# Design review: a minibinder against a glyoxalase-like protein

The target is a glyoxalase-like domain-containing protein from Actinomycetes.

Target sequence: MGIRYQVVIDTPDPNELARFWAQALGYEVENHTPLLHRMMDSGEIAADRVVRDGDRLYWLDFSAIREPQAPVDETTGIANGDRIVFQLVPEPKTAKNRLHLDVEVGPERRATEVIRLETLGATRLYDGDLGGEWTTMADPHGNEFCVQ

Starting binder sequence: GELDAEDYESDEEFAEAVREKIKEIQKGLKDPEKRREAFEEGLEFANRLESKYPKYKDIAEALRRLALKFPPNQ

This is the structural model for those sequences.
């Protein structure tokens, strides 16, 4: 039996980066409003660690995205499926990441997907040298990823 | 002017022209003096991309989201 794992991306602004990646991957930002209401009511989280946007509450310190079809625990808003978590860190990125995501769209869609991702806030860095089948990009916070 | 795929020798050259027009719109959106014109141009170009070029539907949606980050009344 293998051990499960989860991807976490450190960022100075979890909510901003989660919105980018949700749009990039066709994922949804998890809505933890029910959980946050209960934690504020119980005193488990201070109000200054919660961000309000309309009728929704968001963590200051975290965000997460999920596949649109993933089952969601209605009492928390947390998905039971593939998800990416974004965690607040204070320091900016200073060096190339040693891990990255491959965004797999296929060779026929790669060029238009790169344009779409740039329009969403990513930066095109360079194309691959080994057959020309990927484009390396940076997300809005400088994290490298590949479109293939 | 209006971008038209017929004016380009290849799909790749047309895609690059679309990319460059989006960059010009984005530049205008970030300039408060040009924002209203760029906002209107962005929505118009997105509508044209979606209606005339099915391959560009998702880019059109991304362009609308970009423009909405810079509303002209803000």
């Amino acid at each position: 039996m293998g051990i499960r794992y989860q991807v976490v991306i450190d960022t100075p602004d979890p909510n901003e980066l989660a919105r980018f990646w949700a749009q990039a991957l066709g994922y949804e930002v998890e809505n933890h409003t029910p959980l946050l209401h209960r934690m504020m009511d119980s005193g488990e989280i201070a109000a200054d660690r919660v961000v309000r946007d309309g009728d929704r509450l968001y963590w200051l310190d975290f965000s997460a995205i999920r596949e649109p079809q993933a089952p969601v625990d209605e009492t928390t808003g947390i998905a039971n499926g593939d998800r990416i978590v974004f965690q607040l860190v204070p320091e900016p990125k200073t060096a190339k990441n040693r891990l990255h995501l491959d965004v797999e769209v296929g060779p026929e869609r790669r060029a238009t997907e790169v344009i779409r991702l740039e329009t969403l806030g990513a930066t095109r860095l360079y194309d691959g040298d080994l057959g020309g089948e990927w484009t390396t990009m940076a997300d809005p916070h400088g994290n490298e990823f590949c479109v293939q | 002017g209006e971008l038209d795929a017929e004016d380009y020798e290849s799909d790749e050259e047309f895609a690059e022209a679309v990319r460059e027009k989006i960059k010009e719109i984005q530049k205008g959106l970030k300039d408060p003096e040009k924002r209203r014109e760029a906002f209107e141009e962005g929505l118009e170009f997105a509508n044209r991309l979606e209606s005339k070029y099915p391959k560009y539907k998702d880019i059109a949606e991304a362009l609308r989201r970009l423009a909405l980050k810079f509303p002209p009344n803000q």

Every structure and outcome here is a prediction, and none rests on a binding experiment.

## R19E

With R19E in binder helix 1, predicted affinity falls. R19 lies against target I115 and E118 and forms a salt bridge with E118, while the candidate has no reliable binding mode. Glutamate probably turns that attraction into repulsion, which the nearby target R124 does not offset. The starting design remains the parent sequence.

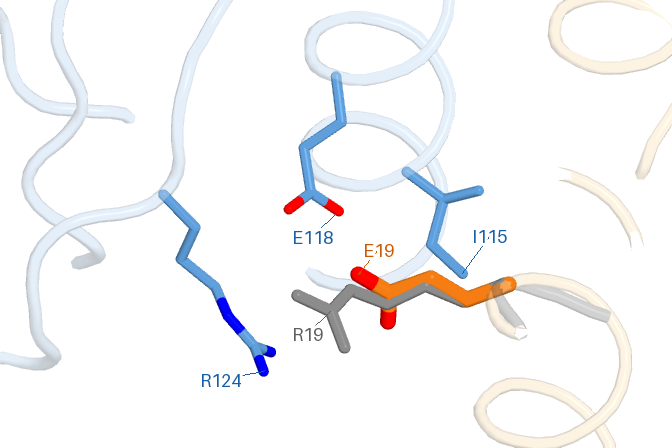
R19E overlaid on the earlier pose, with the old side chain in gray, the new one in orange and target I115, E118 and R124 in blue. Each close-up shows one of several predicted models, with close polar atoms joined by dashes; a bond that most other predictions lack is treated as absent in the text.

## A62P and L63M

The candidate carrying A62P and L63M in helix 3 ranks lower and is dropped. In the parent sequence, A62 rests on target T119 and L120, and L63 grazes T119. The edited binder cannot be placed with confidence. Proline is the likelier culprit because it interrupts a helix's backbone hydrogen bonds, but neither edit is tested alone.

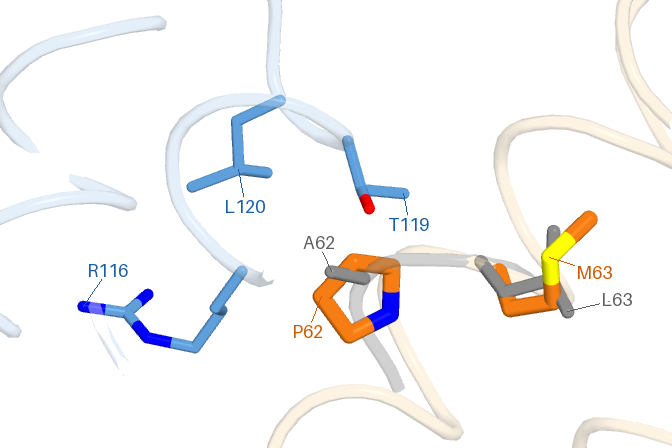
A62P and L63M beside target R116, T119 and L120.

## E20K and R48H

E20K in helix 1 and R48H in helix 2 are together predicted to be neutral, and the parent sequence stays. Neither position keeps a contact with the target before or after, which may explain why even a charge reversal is tolerated.

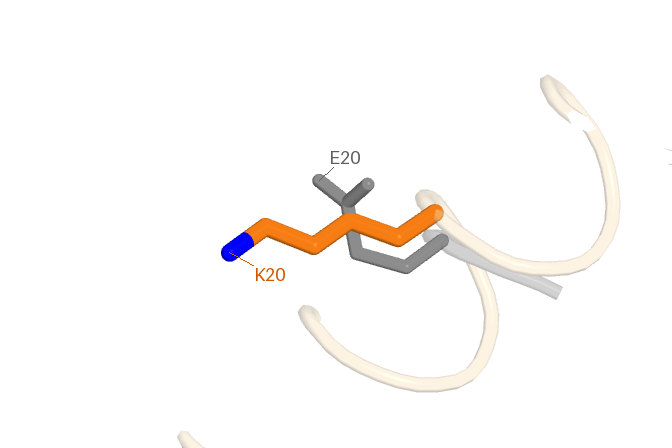
E20K, with no target residue near enough to draw.

## I59Y

I59Y in helix 3 scores below the parent sequence and is discarded. I59 nestles among T112, I115 and R116 on a target helix, whereas the tyrosine version finds no convincing fit. The aromatic ring is probably too bulky for this space.

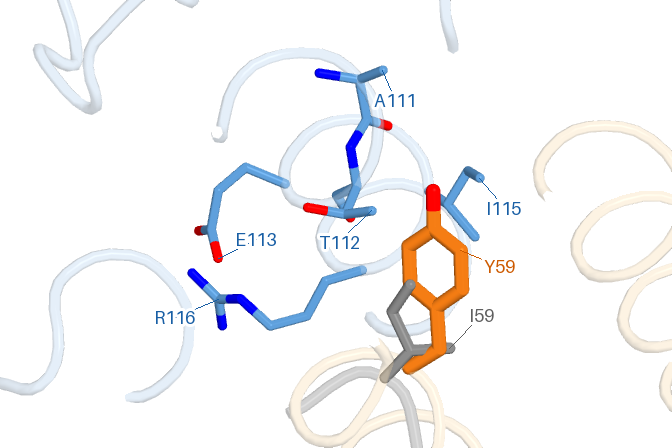
I59Y overlaid on the earlier pose, among target T112, I115 and R116 and their neighbors.

## K55A and I59V

Predicted affinity rises when K55A, in the loop before helix 3, is paired with I59V. K55 leans on target T112, which alanine only brushes. V59 keeps isoleucine's contacts with target T112, I115 and R116, and binder A62 now reaches R116 too. A smaller branched side chain may let the helix settle more comfortably, although removing the lysine could also contribute. Both edits enter the parent sequence.

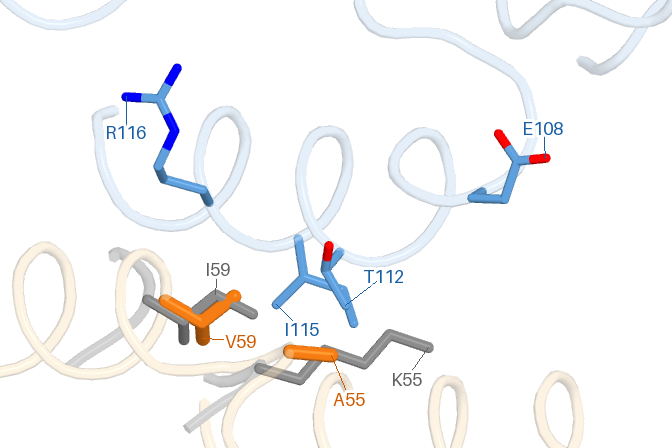
I59V and K55A with target E108, T112, I115 and R116.

## V18R and Y56H

Combining V18R in helix 1 with Y56H in the loop gives a candidate that ranks far lower and is set aside. V18 ordinarily meets target I115 and Y56 covers target T112, but the edited complex has no dependable arrangement. A long, charged arginine is likely a poor partner for isoleucine, and histidine offers less packing surface than tyrosine. Either could account for the loss.

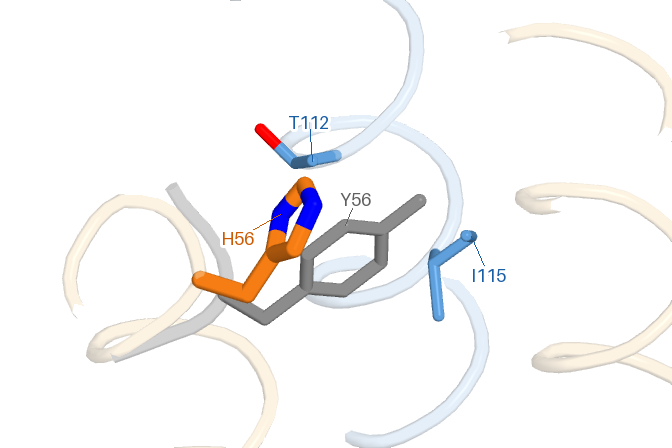
Y56H overlaid on the earlier pose, next to target T112 and I115.

## Q26K, D58E and R65Q

Q26K, D58E and R65Q are jointly predicted to be beneficial, and all are carried forward. In helix 1, K26 gains a faint touch on target E118 and G121. In helix 3, the longer E58 reaches a salt bridge with target R109 while staying near the like-charged E113. Q65 hydrogen-bonds to target Q23, where arginine simply packed. Binder A62 loses its contact with target R116. The new polar pairings may help, but this candidate cannot separate their effects.

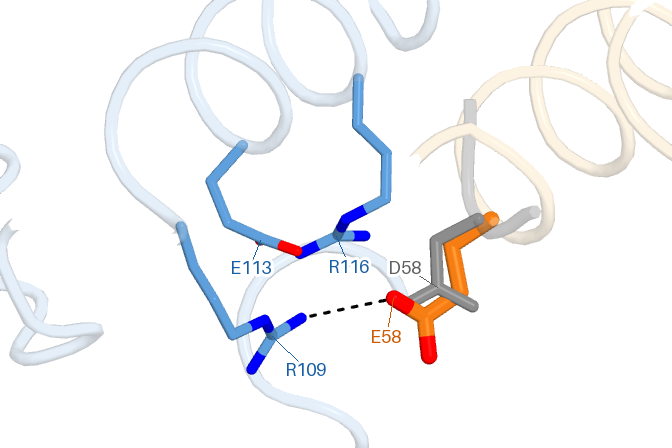
D58E near target R109, E113 and R116.

## E58K

On its own, E58K ranks lower, so glutamate stays. Lysine lies along target R116, but the salt bridge to target R109 gives way to two neighboring positive charges. A plausible reading is that lysine incurs this repulsion without gaining a bridge to target E113.

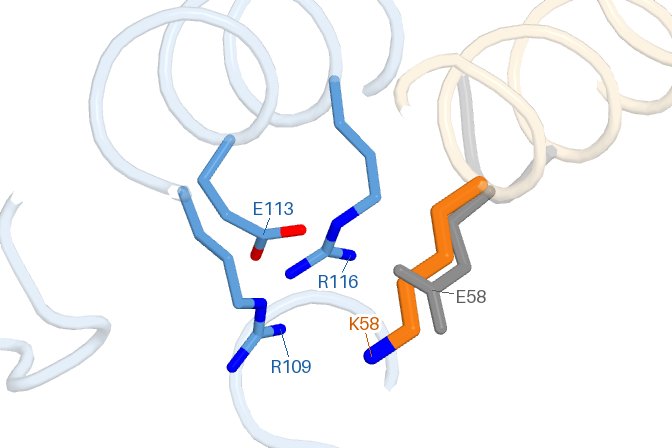
E58K with target R109, E113 and R116.

## E16I, Y56V and Q65R

Predicted affinity falls sharply with E16I, Y56V and Q65R, and none is kept. In the parent sequence, E16 in helix 1 forms a salt bridge with target R124, Y56 rests on target T112, and Q65 hydrogen-bonds to target Q23. The candidate's placement is uncertain. Removing a charge, shrinking an aromatic side chain and replacing an amide probably disturbs too much of the interface at once.

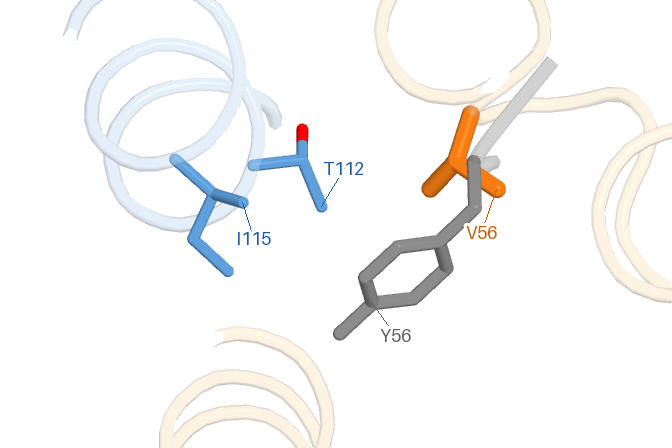
Y56V beside target T112 and I115.

## L63I

L63I in helix 3 scores about level with the parent sequence and is not adopted. Both side chains only skim target T119, consistent with a tolerant position. Elsewhere, binder Y56 gains target I115 and binder A62 gains target R116, while binder R19 slips off I115.

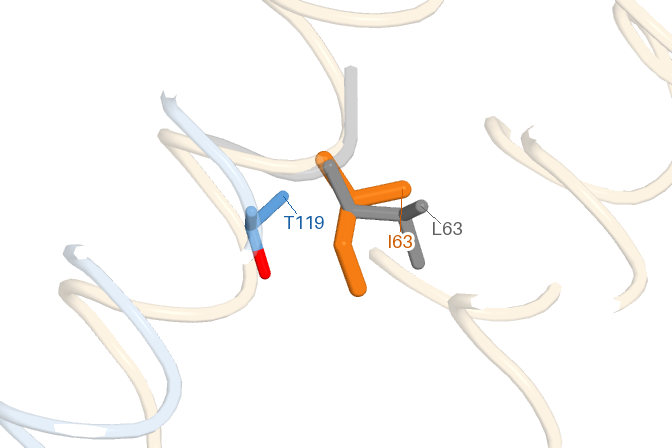
L63I next to target T119.

## G1S and K21H

G1S at the N-terminus and K21H in helix 1 leave predicted affinity about unchanged, and the parent sequence stands. Neither position engages the target in either form. The bridge from binder E58 to target R109 disappears, suggesting that it contributes little.

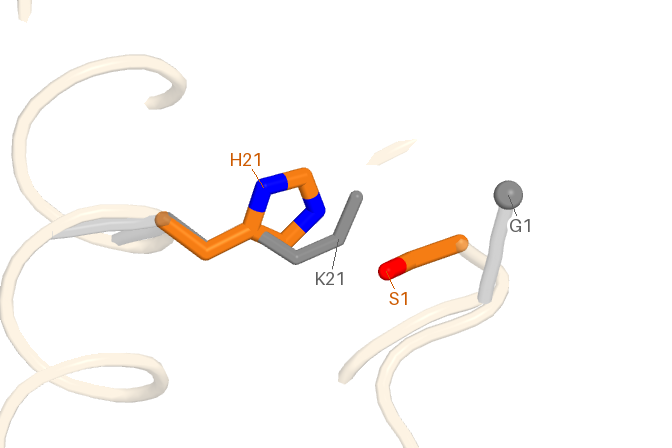
G1S and K21H, with the old binder overlaid on the new pose and no target residue near enough to draw.

## E58D

The reversion E58D is predicted to be neutral and is not retained. The shorter aspartate remains near target E113 but loses the bridge to target R109, and binder R19 stops packing against target I115. This suggests that the earlier gain from Q26K, D58E and R65Q owes little to position 58.

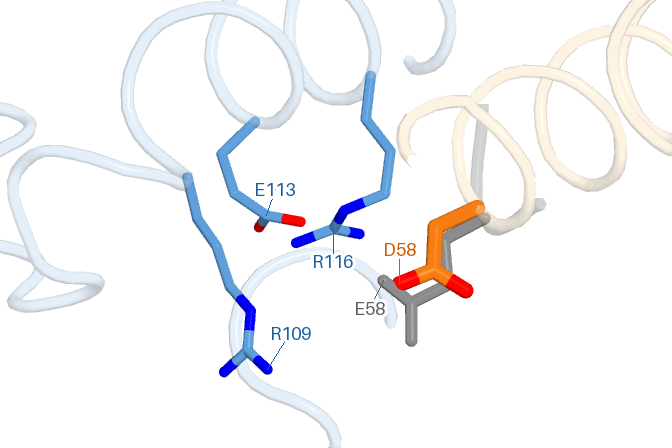
E58D among target R109, E113 and R116.

## A55L and A62V

With A55L and A62V, the candidate ranks alongside the parent sequence, which keeps both alanines. L55 makes a backbone hydrogen bond to target T112, and V62 adds target R116 to the existing T119 and L120 contacts. There seems to be room for these larger side chains, but the added contacts bring no evident benefit.

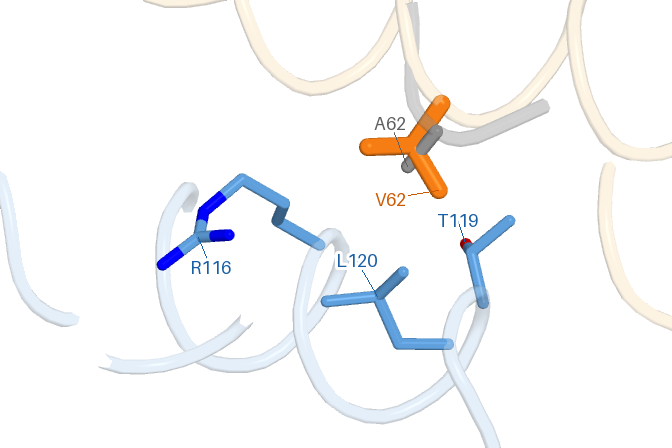
A62V with target R116, T119 and L120.

## A15P and V18I

The helix 1 pair A15P and V18I is predicted to be deleterious and is dropped. Position 15 loses its light touch on target A111, I18 only grazes target I115 where valine sat firmly, and binder R19 loses I115 as well. Proline may distort the helix, or isoleucine may fit less well, loosening this patch.

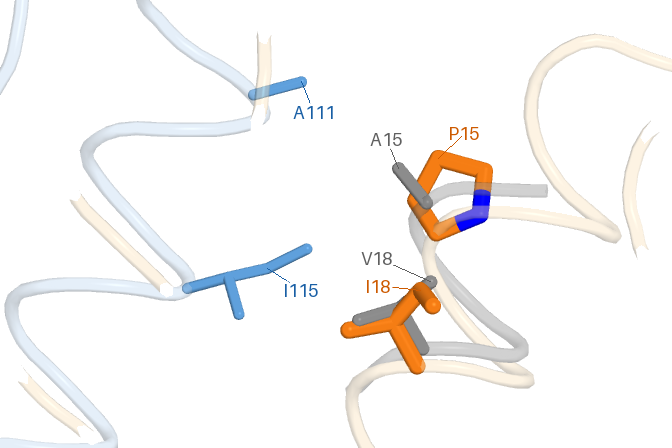
A15P and V18I beside target A111 and I115.

## K23L

K23L in binder helix 1 ranks higher and joins the parent sequence. Neither lysine nor leucine makes a lasting target contact, so the contacts do not explain the gain. An effect on the binder's own fold is possible.

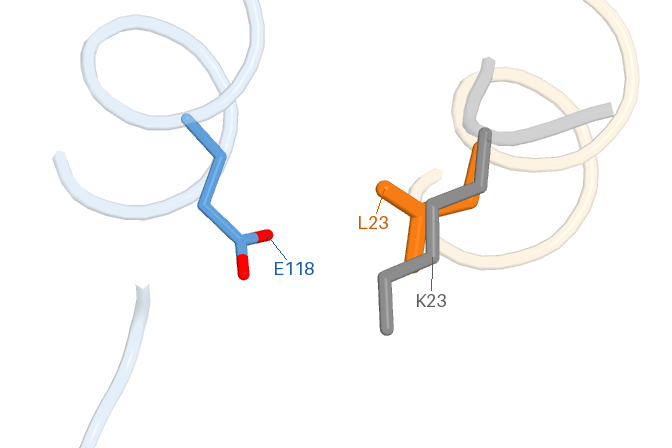
Binder edit K23L with target E118.

## E16D, E58R and V59A

Together, E16D, E58R and V59A score far below the parent sequence and are rejected. D16 preserves the salt bridge to target R124. E58 by now only brushes target R116, whereas R58 lies against target E113 and R116 and bridges to E113, close to the positive R109. A59 keeps R116 but loses target T112 and I115.

Elsewhere, binder A55 gains a backbone hydrogen bond to T112, binder Y56 reaches I115, and binder R19 no longer rests on R124. Lost central packing at position 59 is a plausible cause of the drop, though V59A is not isolated.

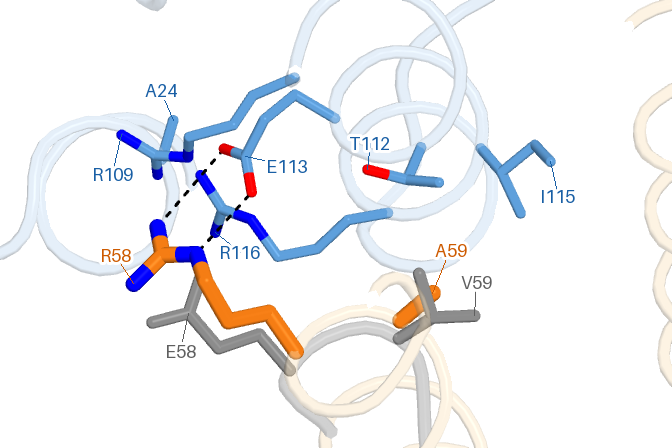
E58R and V59A with target residues including T112, E113, I115 and R116.

## Q65R

Q65R alone makes predicted affinity fall steeply, so glutamine stays. Arginine still hydrogen-bonds to target Q23 and adds packing against it, leaving the loss unexplained by the contacts. The result does suggest that R65Q contributed to the earlier gain.

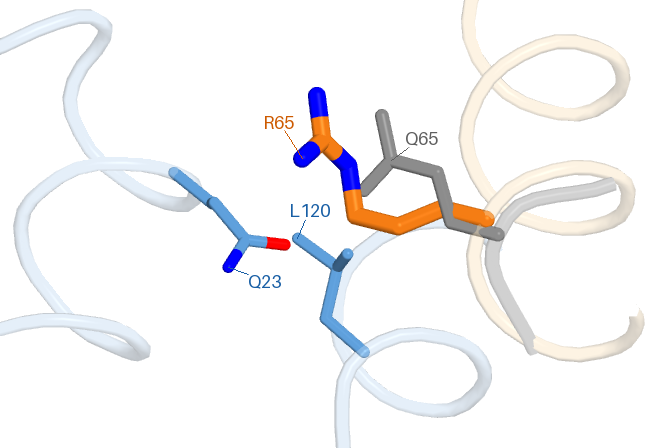
Q65R beside target Q23 and L120.

## A15M

The A15M candidate ranks lower and is not kept. Alanine lightly touches target A111 and I115. Methionine settles against A111 alone, and binder V18 loses its contact with I115. The longer side chain may prop helix 1 away from that surface.

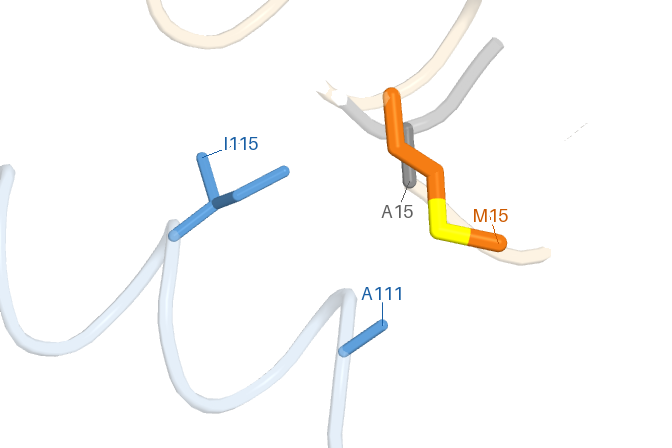
A15M near target A111 and I115.

## E58R and L68N

E58R and L68N, both in helix 3, score above the parent sequence and are carried forward. Where glutamate only skims target R116, arginine lies against it and forms a salt bridge with target E113, despite the positive charges of R109 and R116. Position 68 has no persistent target contact before or after, and binder V18 loses target I115. The E113 bridge, which lysine does not make, may explain the gain, but L68N could contribute too.

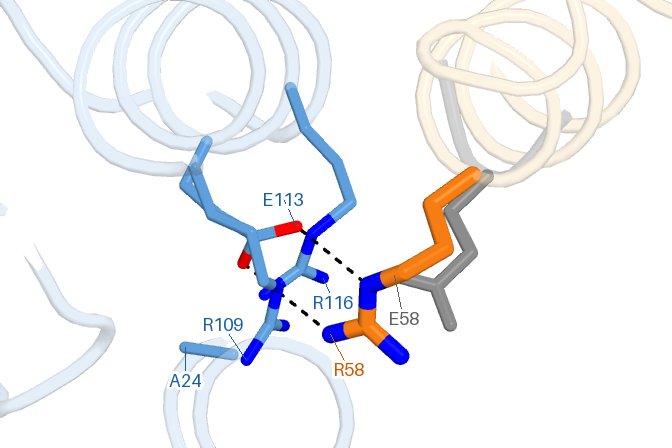
E58R with target A24, R109, E113 and R116.

## The resulting design

The candidate with E58R and L68N is the best overall. It ranks far higher than the start and has a confidently predicted interface. Relative to the start, it carries K23L, Q26K, K55A, D58R, I59V, R65Q and L68N.

Final binder sequence: GELDAEDYESDEEFAEAVREKILEIKKGLKDPEKRREAFEEGLEFANRLESKYPAYKRVAEALRQLANKFPPNQ

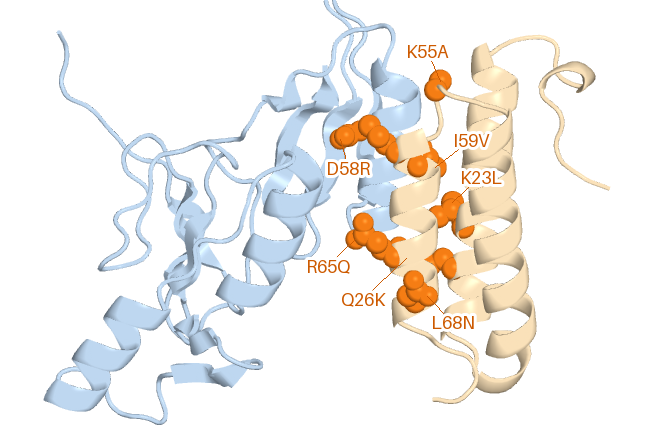
The final complex, with the target in pale blue, the binder in pale orange and side chains that differ from the start as orange spheres.

## What this target wants from a binder

The predictions favor compact nonpolar side chains along the target helix bearing T112, I115, R116, T119 and L120. Binder position 59 is central: valine appears to suit it, tyrosine ranks lower, and alanine sheds contacts in a much poorer candidate. Position 62 accommodates alanine or valine. Binder I22 and L66 cover target T119 but are untested. Binder Y56 covers target T112 and looks worth keeping, although it is replaced only alongside other edits.

Around this patch, the predictions favor specific polar partners: binder R19 for target E118, an acid at binder position 16 for target R124, and possibly binder R58 for target E113. Positive charge alone seems insufficient at 58, since lysine ranks lower. Glutamine is strongly preferred to arginine at 65, even though its hydrogen bond to target Q23 is not among the final design's steady contacts. Leucine is favored over lysine at binder position 23 without steadily touching the target.

The predictions argue against an acid at binder position 19 and added bulk at 15 or 59. On the less direct evidence of combined edits, they also disfavor arginine at 18 and proline in either contacting helix.